Scientist: The target is an HTH hxlR-type domain-containing protein from Actinomycetes, and the binder is a nanobody; residues are numbered straight along each chain as written.
Target sequence: MALTRQDAAAASCEDETCPIARAVRVLDGKWTMLIIRDLLGGVRRFSELRASLVGISPKTLTDRLRELEGGGLVTRTVYAEIPPRVEYRLTETGRRLGPVVDALAVWGAGLADGPREAAGTVGTRTSAHTSAAGPQV
Starting nanobody: QVQLVESGGGLVQPGGSLRLSCVASGFTVSKAVINWFRQAPGKEREFVAGVQGPNPYTYYADSVKGRFTVSRDDAKNTVYLQMNSLKPEDTGVYYCKRAKSKDNPALWGQGTQVTVSS

In silico complex, binder last:
């Protein structure tokens, strides 16, 4: 589940002055960072994003792209063809998220997997932290 | 038979280059997250670089960024790690790993030795 569409701003920070709260508000949602990851690789069409983001519904992808466009992170371009070709790309502001996406990927890649087990072992709600000291061998 | 096999390691002088290969069998690399790790003697394995997705997305530890490049050849079901400007601190056993997913356990290769020494 996306961390935080729930109530917008972090309760402990003023929205306008807290950089973390501002960032979280922009990046809220399960798919937002993954869409940005794909667009960092270049211009993409809707179908390419759907193929990459396995399990995303067309409505969800549409809604997220609309939000990103409205937030100034993505530009949508329509080319007059039959059928029309629509392309998405990051704005300059959106591209500045590159280092953030990379840091998340590196941090995520270093998380311990543990033995092959039911999903509960990897869940953030349990003792997963205590079962992981580094990559499993 | 599901496996990953690394190759291409060896002895190289500082400043030199090596290309490691990670050949996958029993699954499709373009549908997996493949990461390279390395382990120096007496140290824990550390993340080096990775690749994921059909387009693909690549990412690198700070210590290798700018010097190492991950690539993927889907026709050969193989991931490569091009290592340039090698330093003695790059010495270790290099492993490729398929990341754990909902349906698939993590999978490690057996490793290939890289030694950077005068």
């Amino acid at each position: 589940m996306a961390l935080t569409r729930q109530d917008a701003a972090a309760a402990s920070c003023e929205d306008e002055t807290c950089p973390i709260a501002r960032a979280v508000r922009v990046l809220d949602g399960k798919w937002t960072m993954l869409i940005i990851r794909d667009l960092l690789g270049g211009v993409r069409r809707f179908s390419e994003l759907r193929a990459s983001l396995v399990g995303i519904s067309p409505k969800t992808l549409t809604d997220r792209l609309r939000e990103l466009e409205g937030g100034g992170l993505v530009t949508r371009t329509v080319y007059a063809e039959i059928p029309p070709r629509v392309e998405y790309r990051l704005t300059e502001t959106g591209r500045r998220l590159g280092p953030v996406v990379d840091a998340l990927a590196v941090w995520g890649a270093g998380l311990a997997d543990g033995p092959r087990e039911a999903a509960g072992t990897v869940g953030t709600r349990t003792s997963a932290h205590t079962s992981a000291a580094g990559p499993q061998v | 038979q599901v496996q990953l096999v690394e190759s291409g390691g060896g002895l190289v002088q500082p400043g030199g280059s090596l290309r490691l290969s990670c050949v996958a069998s029993g699954f499709t690399v373009s549908k997996a997250v493949i990461n390279w790790f390395r382990q120096a003697p007496g140290k824990e394995r550390e993340f080096v670089a990775g690749v994921q997705g059909p387009n693909p997305y690549t990412y690198y530890a700070d210590s290798v960024k700018g010097r190492f490049t991950v690539s993927r050849d889907d026709a050969k079901n193989t991931v490569y790690l091009q290592m340039n400007s090698l330093k003695p601190e790059d010495t270790g056993v290099y492993y490729c790993k398929r990341a754990k997913s909902k349906d698939n356990p993590a999978l490690w290769g057996q490793g290939t030795q890289v030694t950077v020494s005068s």
Every structure here is modelled, and every result is a computed shift in binding that nobody has measured.

Scientist: The first round is Gln52Met + Ala106Phe. In the start, Gln52 in the second CDR loop hydrogen-bonds to the target's Arg37, while Ala106 in the third loop hardly reaches the target's Asp113. Is the double variant a weaker or stronger partner for the target?

Colleague: Stronger, the prediction says, so both changes go into the parent. Met52 now lies against Arg37, and Phe106 covers Asp113, Glu117, Val122 and Gly123 on the target. The binder also settles in a slightly different pose. A large ring probably fills space that alanine leaves open, but the two changes came together, so neither can claim the gain.

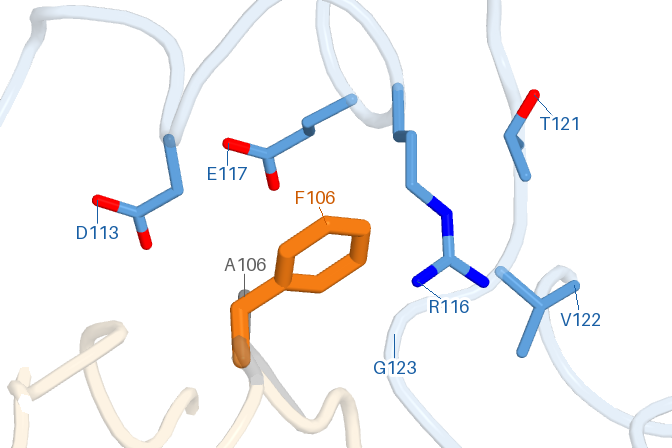
Ala106Phe near target residues Asp113, Glu117, Val122 and Gly123, with the old side chain gray, the new one orange and the target's residues blue. Dashes in these pictures mark polar contacts in a single prediction; the text follows the consensus of the predictions, so the two can differ.

Scientist: Next, Met52Trp. Met52 rests on the target's Arg37. Could you give me your best estimate of whether a tryptophan there strengthens, weakens or preserves binding?

Colleague: Weakens, and by a large margin in this estimate; Met52 stays. Trp52 still packs against Arg37, so the listed contacts don't explain the drop. The pose does shift, and tryptophan's bulk may be hard to fit here, but that is only an inference.

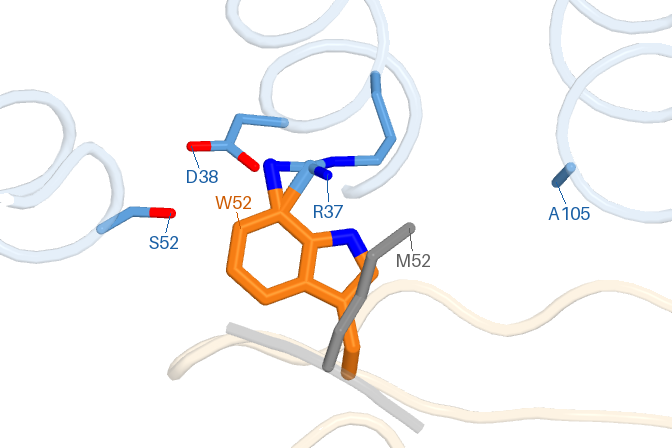
Met52Trp beside target residues Arg37, Asp38, Ser52 and Ala105.

Scientist: Then Pro54Glu + Tyr57Arg, both in the second CDR loop. Pro54 sits on the target's Ser52. Tyr57 packs on Arg37, Leu40 and Val101 and hydrogen-bonds to Asp102. Does the pair make this a better binder?

Colleague: No, a worse one by prediction, and the parent is unchanged. Glu54 finds no lasting partner on the target. Arg57 forms a salt bridge with Asp102 and keeps Leu40, but gives up Arg37 and Val101. The new charge pair presumably doesn't repay the lost aromatic packing, though the round can't say which change costs more.

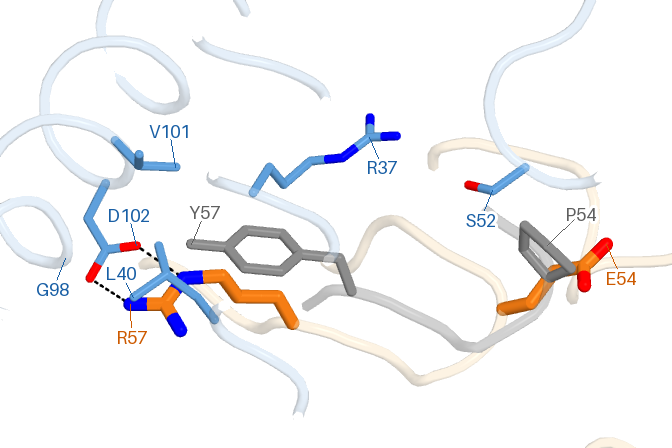
Pro54Glu and Tyr57Arg near target residues Arg37, Ser52, Val101 and Asp102.

Scientist: Now Met52Glu + Phe106His. Met52 lies on Arg37, and Phe106 on Asp113, Glu117, Val122 and Gly123. Is this variant a weaker or stronger partner?

Colleague: Weaker, it appears from the modelling, so neither change is kept. Glu52 does gain a salt bridge with the target's Arg37, as opposite charges should. His106, however, is left with Glu117 alone. The likely reason is that a smaller, more polar ring covers less of this patch, but the two effects aren't separated.

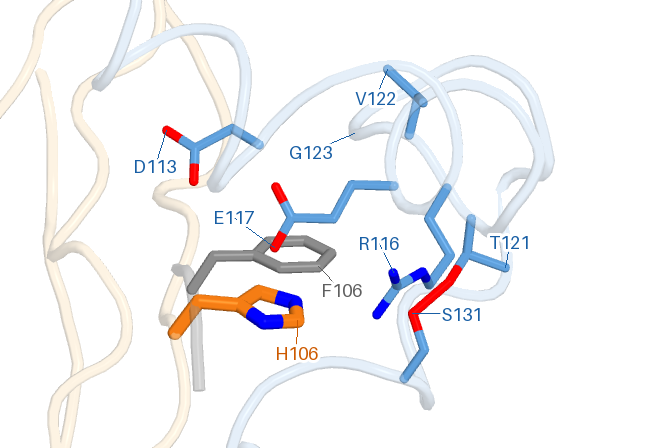
Phe106His near target residues Asp113, Glu117, Val122 and Gly123.

Scientist: Tyr59Leu comes next, a single change. Tyr59, also in the second CDR loop, packs on the target's Ala105. What is your best estimate: strengthens, weakens or preserves?

Colleague: Weakens, by a wide predicted margin, and Tyr59 remains. Leu59 actually touches both Ala105 and Val106, and the binder's Trp108 picks up Glu117. But the pose moves, and neighbouring Tyr57 loses Leu40 and Val101. That disturbance may be where the cost lies; the contacts at position 59 itself don't account for it.

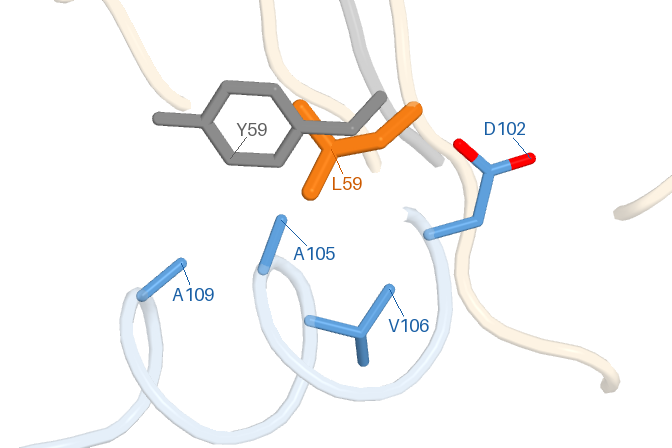
Tyr59Leu beside target residues Ala105, Val106 and Ala109.

Scientist: What about Pro54Leu, with Pro54 resting on the target's Ser52? Does it make this binder a better binder?

Colleague: No, it's predicted to be no different, so the parent keeps Pro54. Leu54 rests on Ser52 just as proline did. With the same single neighbour, a similar result is no surprise.

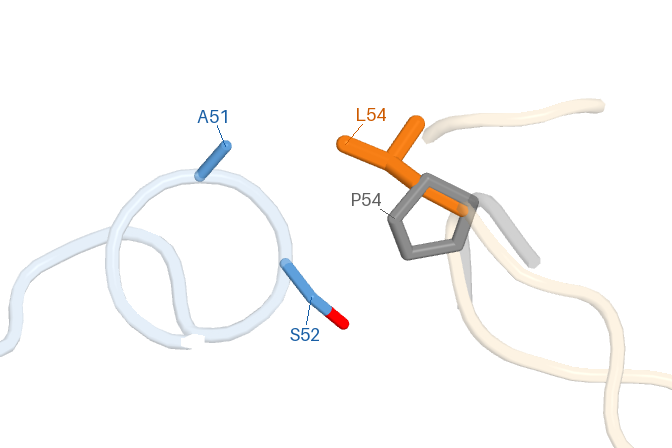
Pro54Leu beside target residues Ala51 and Ser52.

Scientist: Lys97Arg keeps the positive charge. Lys97, in the third CDR loop, makes salt bridges with the target's Asp113 and Glu117. Is the arginine variant a weaker or stronger partner?

Colleague: Weaker, by the prediction, and Lys97 stays. Arg97 drops both salt bridges and instead hydrogen-bonds to the backbone of the target's Ala109. The bond from Lys100's backbone to Asp113 goes too. So positive charge alone isn't enough; arginine's larger head group probably doesn't settle between the two acids in the same way.

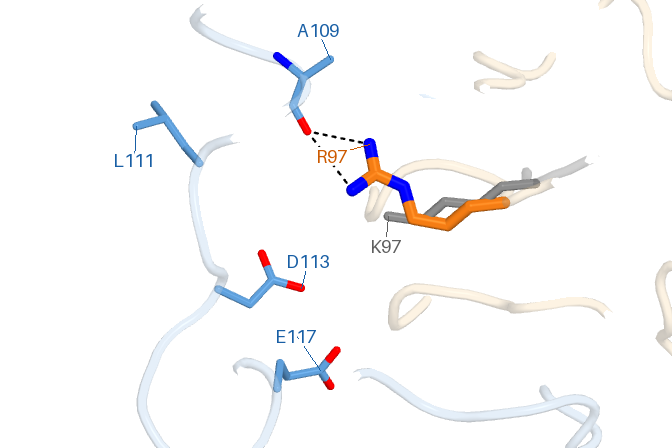
Lys97Arg near target residues Ala109, Asp113 and Glu117.

Scientist: Now Asn55Tyr, in the second CDR loop. Asn55 packs only on the target's Arg44. Would you estimate that this strengthens, weakens or preserves binding?

Colleague: Strengthens, by this computed estimate, and Tyr55 joins the parent. Its ring packs on Asp38, Arg44 and Ser52, and its side chain hydrogen-bonds to the backbone of Glu48. This was a single change, so the predicted gain belongs to it. A broad aromatic side chain likely covers more of the target here than a short amide can.

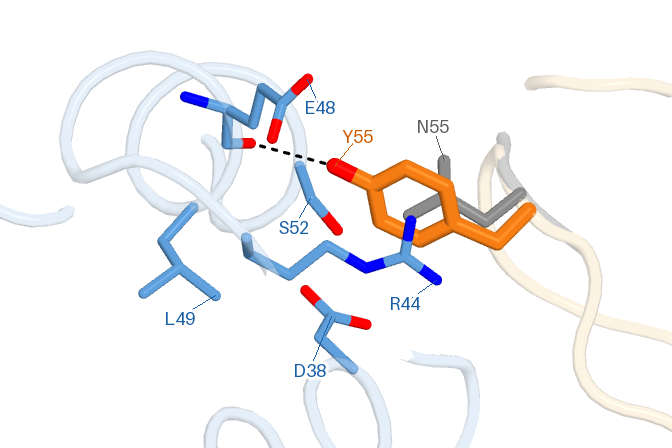
Asn55Tyr near target residues Asp38, Arg44, Glu48 and Ser52.

Scientist: Next is Lys102Val + Phe106His. Lys102 has no steady contact with the target, and Phe106 packs on Asp113, Glu117 and Gly123. Does the pair make a better binder?

Colleague: No, a worse one, the prediction suggests, and both changes are dropped. Val102 is as idle as the lysine was, and His106 now holds nothing steadily. Around them, Lys97 loses its salt bridge with Glu117, Trp108 its hydrogen bond to Glu117, and Lys100's backbone its bond to Asp113. Losing the phenylalanine's packing is the likelier cause, though the pairing leaves that unproven.

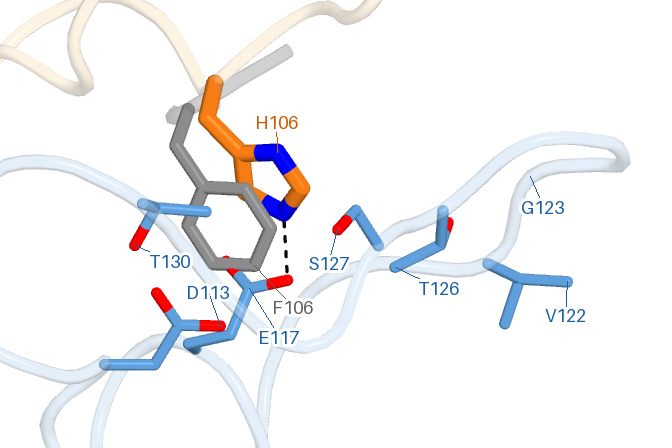
Phe106His near target residues Asp113, Glu117, Val122 and Gly123.

Scientist: And Lys97Gly + Leu107Val? Lys97 bridges Asp113 and Glu117, while Leu107 packs on the target's Thr126. A weaker or stronger partner?

Colleague: Weaker, it appears from the model; the parent stands. Gly97 has no side chain to offer the acids, and Val107 only grazes His129. Phe106 and Trp108 lose Glu117, and Lys100's backbone loses Asp113. Removing a positive charge that faces two acids is a plausible reason, with the Leu107 change as a possible contributor.

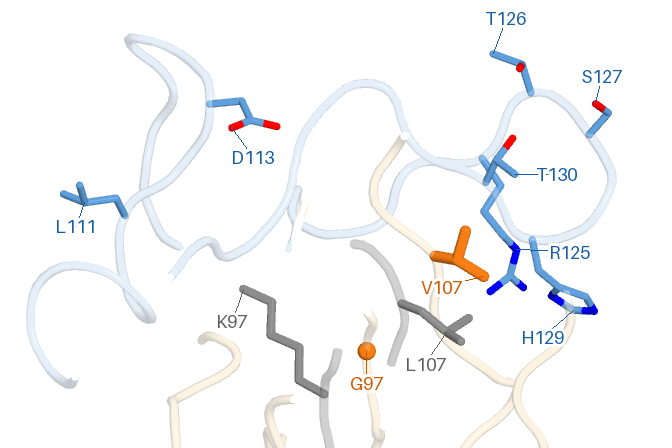
Lys97Gly and Leu107Val near target residues Asp113, Thr126 and His129.

Scientist: Tyr57Trp + Phe106Tyr swaps aromatics for aromatics. Tyr57 packs on Arg37 and Val101, and Phe106 on Asp113, Glu117 and Gly123. Your best estimate?

Colleague: Weakens, and heavily, by this prediction; neither change is carried on. Trp57 keeps Arg37 and Val101 and even adds Ala105. Tyr106 keeps Asp113 and Glu117 but not Gly123, and Met52 comes away from Arg37. Those contacts don't explain so large a fall, and the round can't assign it to either change.

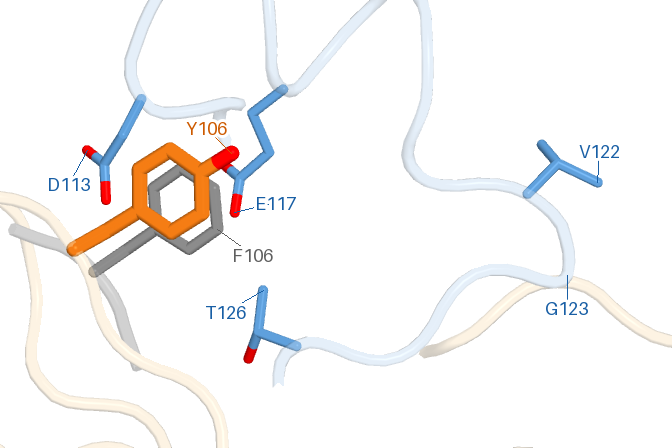
Phe106Tyr near target residues Asp113, Glu117, Val122 and Gly123.

Scientist: Then Tyr57Ser + Lys102Val. Tyr57 packs on Arg37 and Val101; Lys102 has no steady contact. Does this make the binder better?

Colleague: No, a far worse one by prediction, so the parent holds. Ser57 still meets Arg37 but loses Val101, and Val102 touches nothing steadily. The small serine probably leaves a gap where the tyrosine ring was, although Lys102Val was changed alongside it.

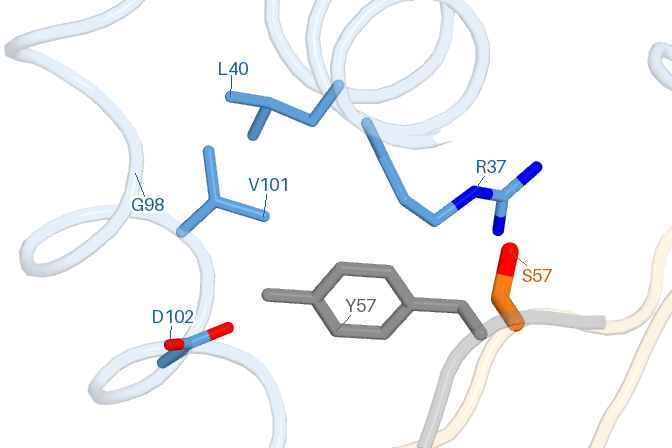
Tyr57Ser near target residues Arg37, Leu40, Val101 and Asp102.

Scientist: Pro54Leu returns, now with Tyr55Phe. Pro54 rests on Ser52. Tyr55 packs on Asp38, Arg44 and Ser52 and hydrogen-bonds to Glu48's backbone. Is this variant a weaker or stronger partner?

Colleague: Stronger, the prediction indicates, and both changes enter the parent. Leu54 reaches Ala51 as well as Ser52. Phe55 gives up the hydrogen bond but still packs on Asp38, Arg44, Glu48 and Ser52. Added greasy contact may outweigh the lost polar one. Leu54 alone made no difference in an earlier parent, but that one had Asn55, so the credit stays shared.

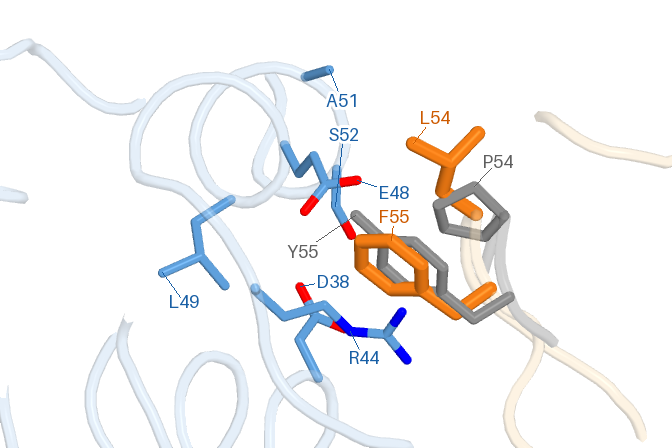
Pro54Leu and Tyr55Phe near target residues Asp38, Arg44, Glu48, Ala51 and Ser52.

Scientist: Next, Phe55Leu + Tyr57Asn. Phe55 packs on Asp38, Arg44, Glu48 and Ser52; Tyr57 on Arg37 and Val101, with a hydrogen bond to Asp102. Strengthens, weakens or preserves?

Colleague: Weakens, by a large predicted step, and both aromatics stay. Leu55 keeps all four of its neighbours. Asn57 packs on Arg37 and hydrogen-bonds to that residue's backbone, but loses Val101 and Asp102, and Leu54 lets go of Ala51. Swapping a ring for a small polar group at 57 looks the likelier problem, yet the pair doesn't isolate it.

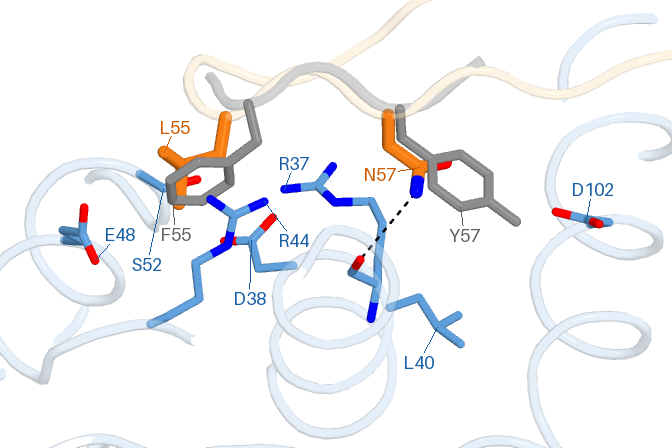
Phe55Leu and Tyr57Asn near target residues Arg37, Asp38, Arg44, Glu48 and Asp102.

Scientist: What of Gly53Pro + Leu54Met? Gly53 only brushes the target's Arg37, and Leu54 packs on Ala51 and Ser52. Does the pair make a better binder?

Colleague: No, a much worse one, according to the prediction; the parent is unchanged. Met54 holds the same two residues, and Pro53 has no steady contact, so contacts explain little. Proline is far more rigid than glycine and may force the loop into a poorer shape, but that is a guess from general chemistry.

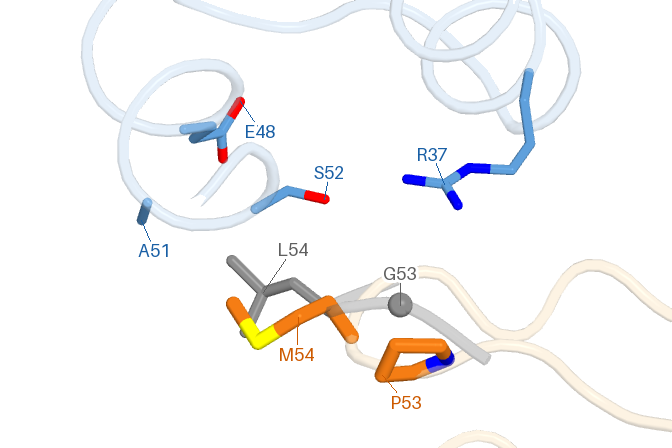
Gly53Pro and Leu54Met near target residues Arg37, Ala51 and Ser52.

Scientist: Tyr57Leu tests position 57 alone. The tyrosine packs on Arg37 and Val101 and hydrogen-bonds to Asp102. Is the leucine variant a weaker or stronger partner?

Colleague: Far weaker, it appears from the modelling, and Tyr57 stays. Leu57 keeps only Arg37. Tyr59 gains Val106, but the binder's Lys65 loses its salt bridge with Asp102. With nothing else changed, the predicted loss belongs to this swap, and the missing aromatic ring is the probable reason.

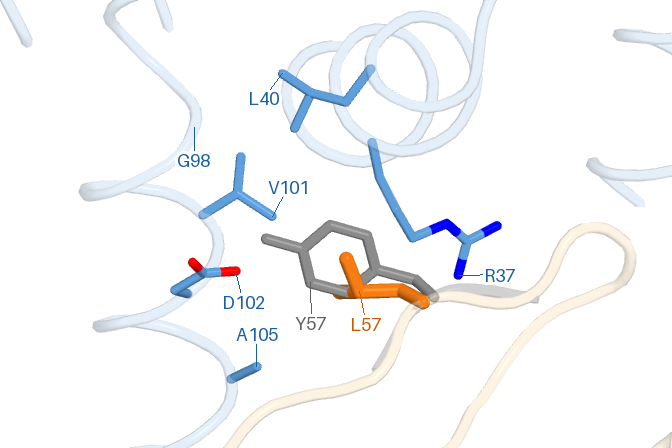
Tyr57Leu near target residues Arg37, Val101, Asp102 and Ala105.

Scientist: Now Leu54Thr, where Leu54 packs on Ala51 and Ser52. Your best estimate?

Colleague: Preserves it, as far as the prediction can tell, so Leu54 simply remains. Thr54 keeps Ser52 and loses Ala51. That contact seems to carry little weight by itself.

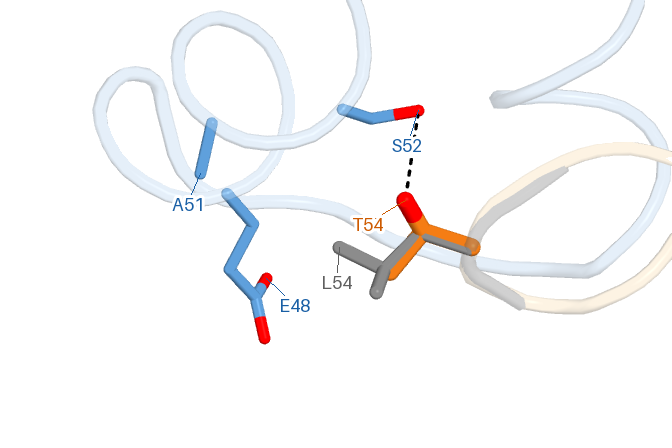
Leu54Thr beside target residues Glu48, Ala51 and Ser52.

Scientist: And Leu54Ile + Tyr57Phe? Leu54 packs on Ala51 and Ser52; Tyr57 on Arg37 and Val101, with its hydrogen bond to Asp102. Does this make a better binder?

Colleague: No, it's predicted to be about the same, and the parent stays. Ile54 keeps both neighbours. Phe57 keeps Arg37 and Val101 without the hydrogen bond. That suggests the ring matters more than the hydroxyl, unless the two changes offset each other.

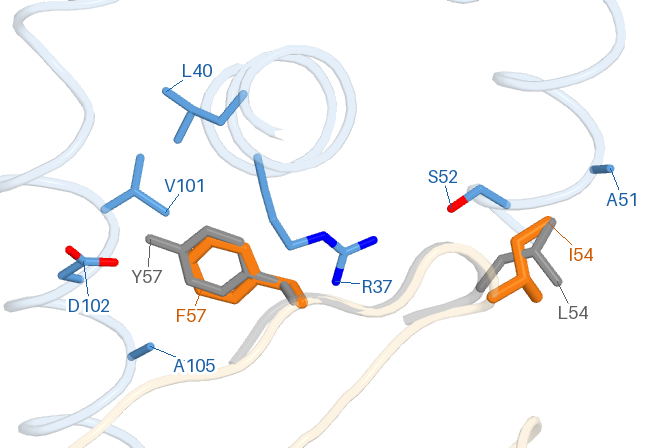
Leu54Ile and Tyr57Phe near target residues Arg37, Ala51, Ser52, Val101 and Asp102.

Scientist: So which design ends up best?

Colleague: The parent carrying Gln52Met, Pro54Leu, Asn55Phe and Ala106Phe. It is predicted to bind far better than the start, though whether it binds at all is unknown.
Final nanobody: QVQLVESGGGLVQPGGSLRLSCVASGFTVSKAVINWFRQAPGKEREFVAGVMGLFPYTYYADSVKGRFTVSRDDAKNTVYLQMNSLKPEDTGVYYCKRAKSKDNPFLWGQGTQVTVSS

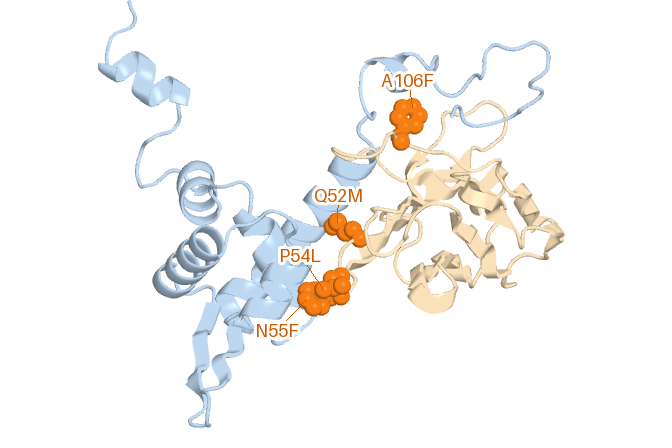
The whole final complex, with the target pale blue, the binder pale orange and the side chains that differ from the start shown as orange spheres.

Scientist: What does this target want from a binder, then?

Colleague: The predictions favor aromatic rings at the centre. Position 57 wants tyrosine, with phenylalanine apparently tolerated, against Arg37 and Val101; leucine fails alone, and serine, asparagine, arginine and tryptophan all fall in pairs. Position 59 favors tyrosine over leucine.

At 55, a large aromatic over Asp38, Arg44, Glu48 and Ser52 beats asparagine. At 106, phenylalanine suits the patch around Asp113 and Glu117; histidine and tyrosine there only appear in losing pairs.

Position 97 wants lysine facing Asp113 and Glu117. Arginine is worse despite its charge, and glycine loses in a pair.

Position 52 takes methionine against Arg37 but not tryptophan, and glutamate's salt bridge didn't rescue its pair. Position 54 is forgiving: proline, leucine and threonine come out much alike. Be wary of proline at 53, though it was only tried alongside Leu54Met.

Above all, avoid trading a well-packed ring for a small or polar side chain, and don't trust a contact count alone: several variants kept their contacts and were still predicted to bind worse.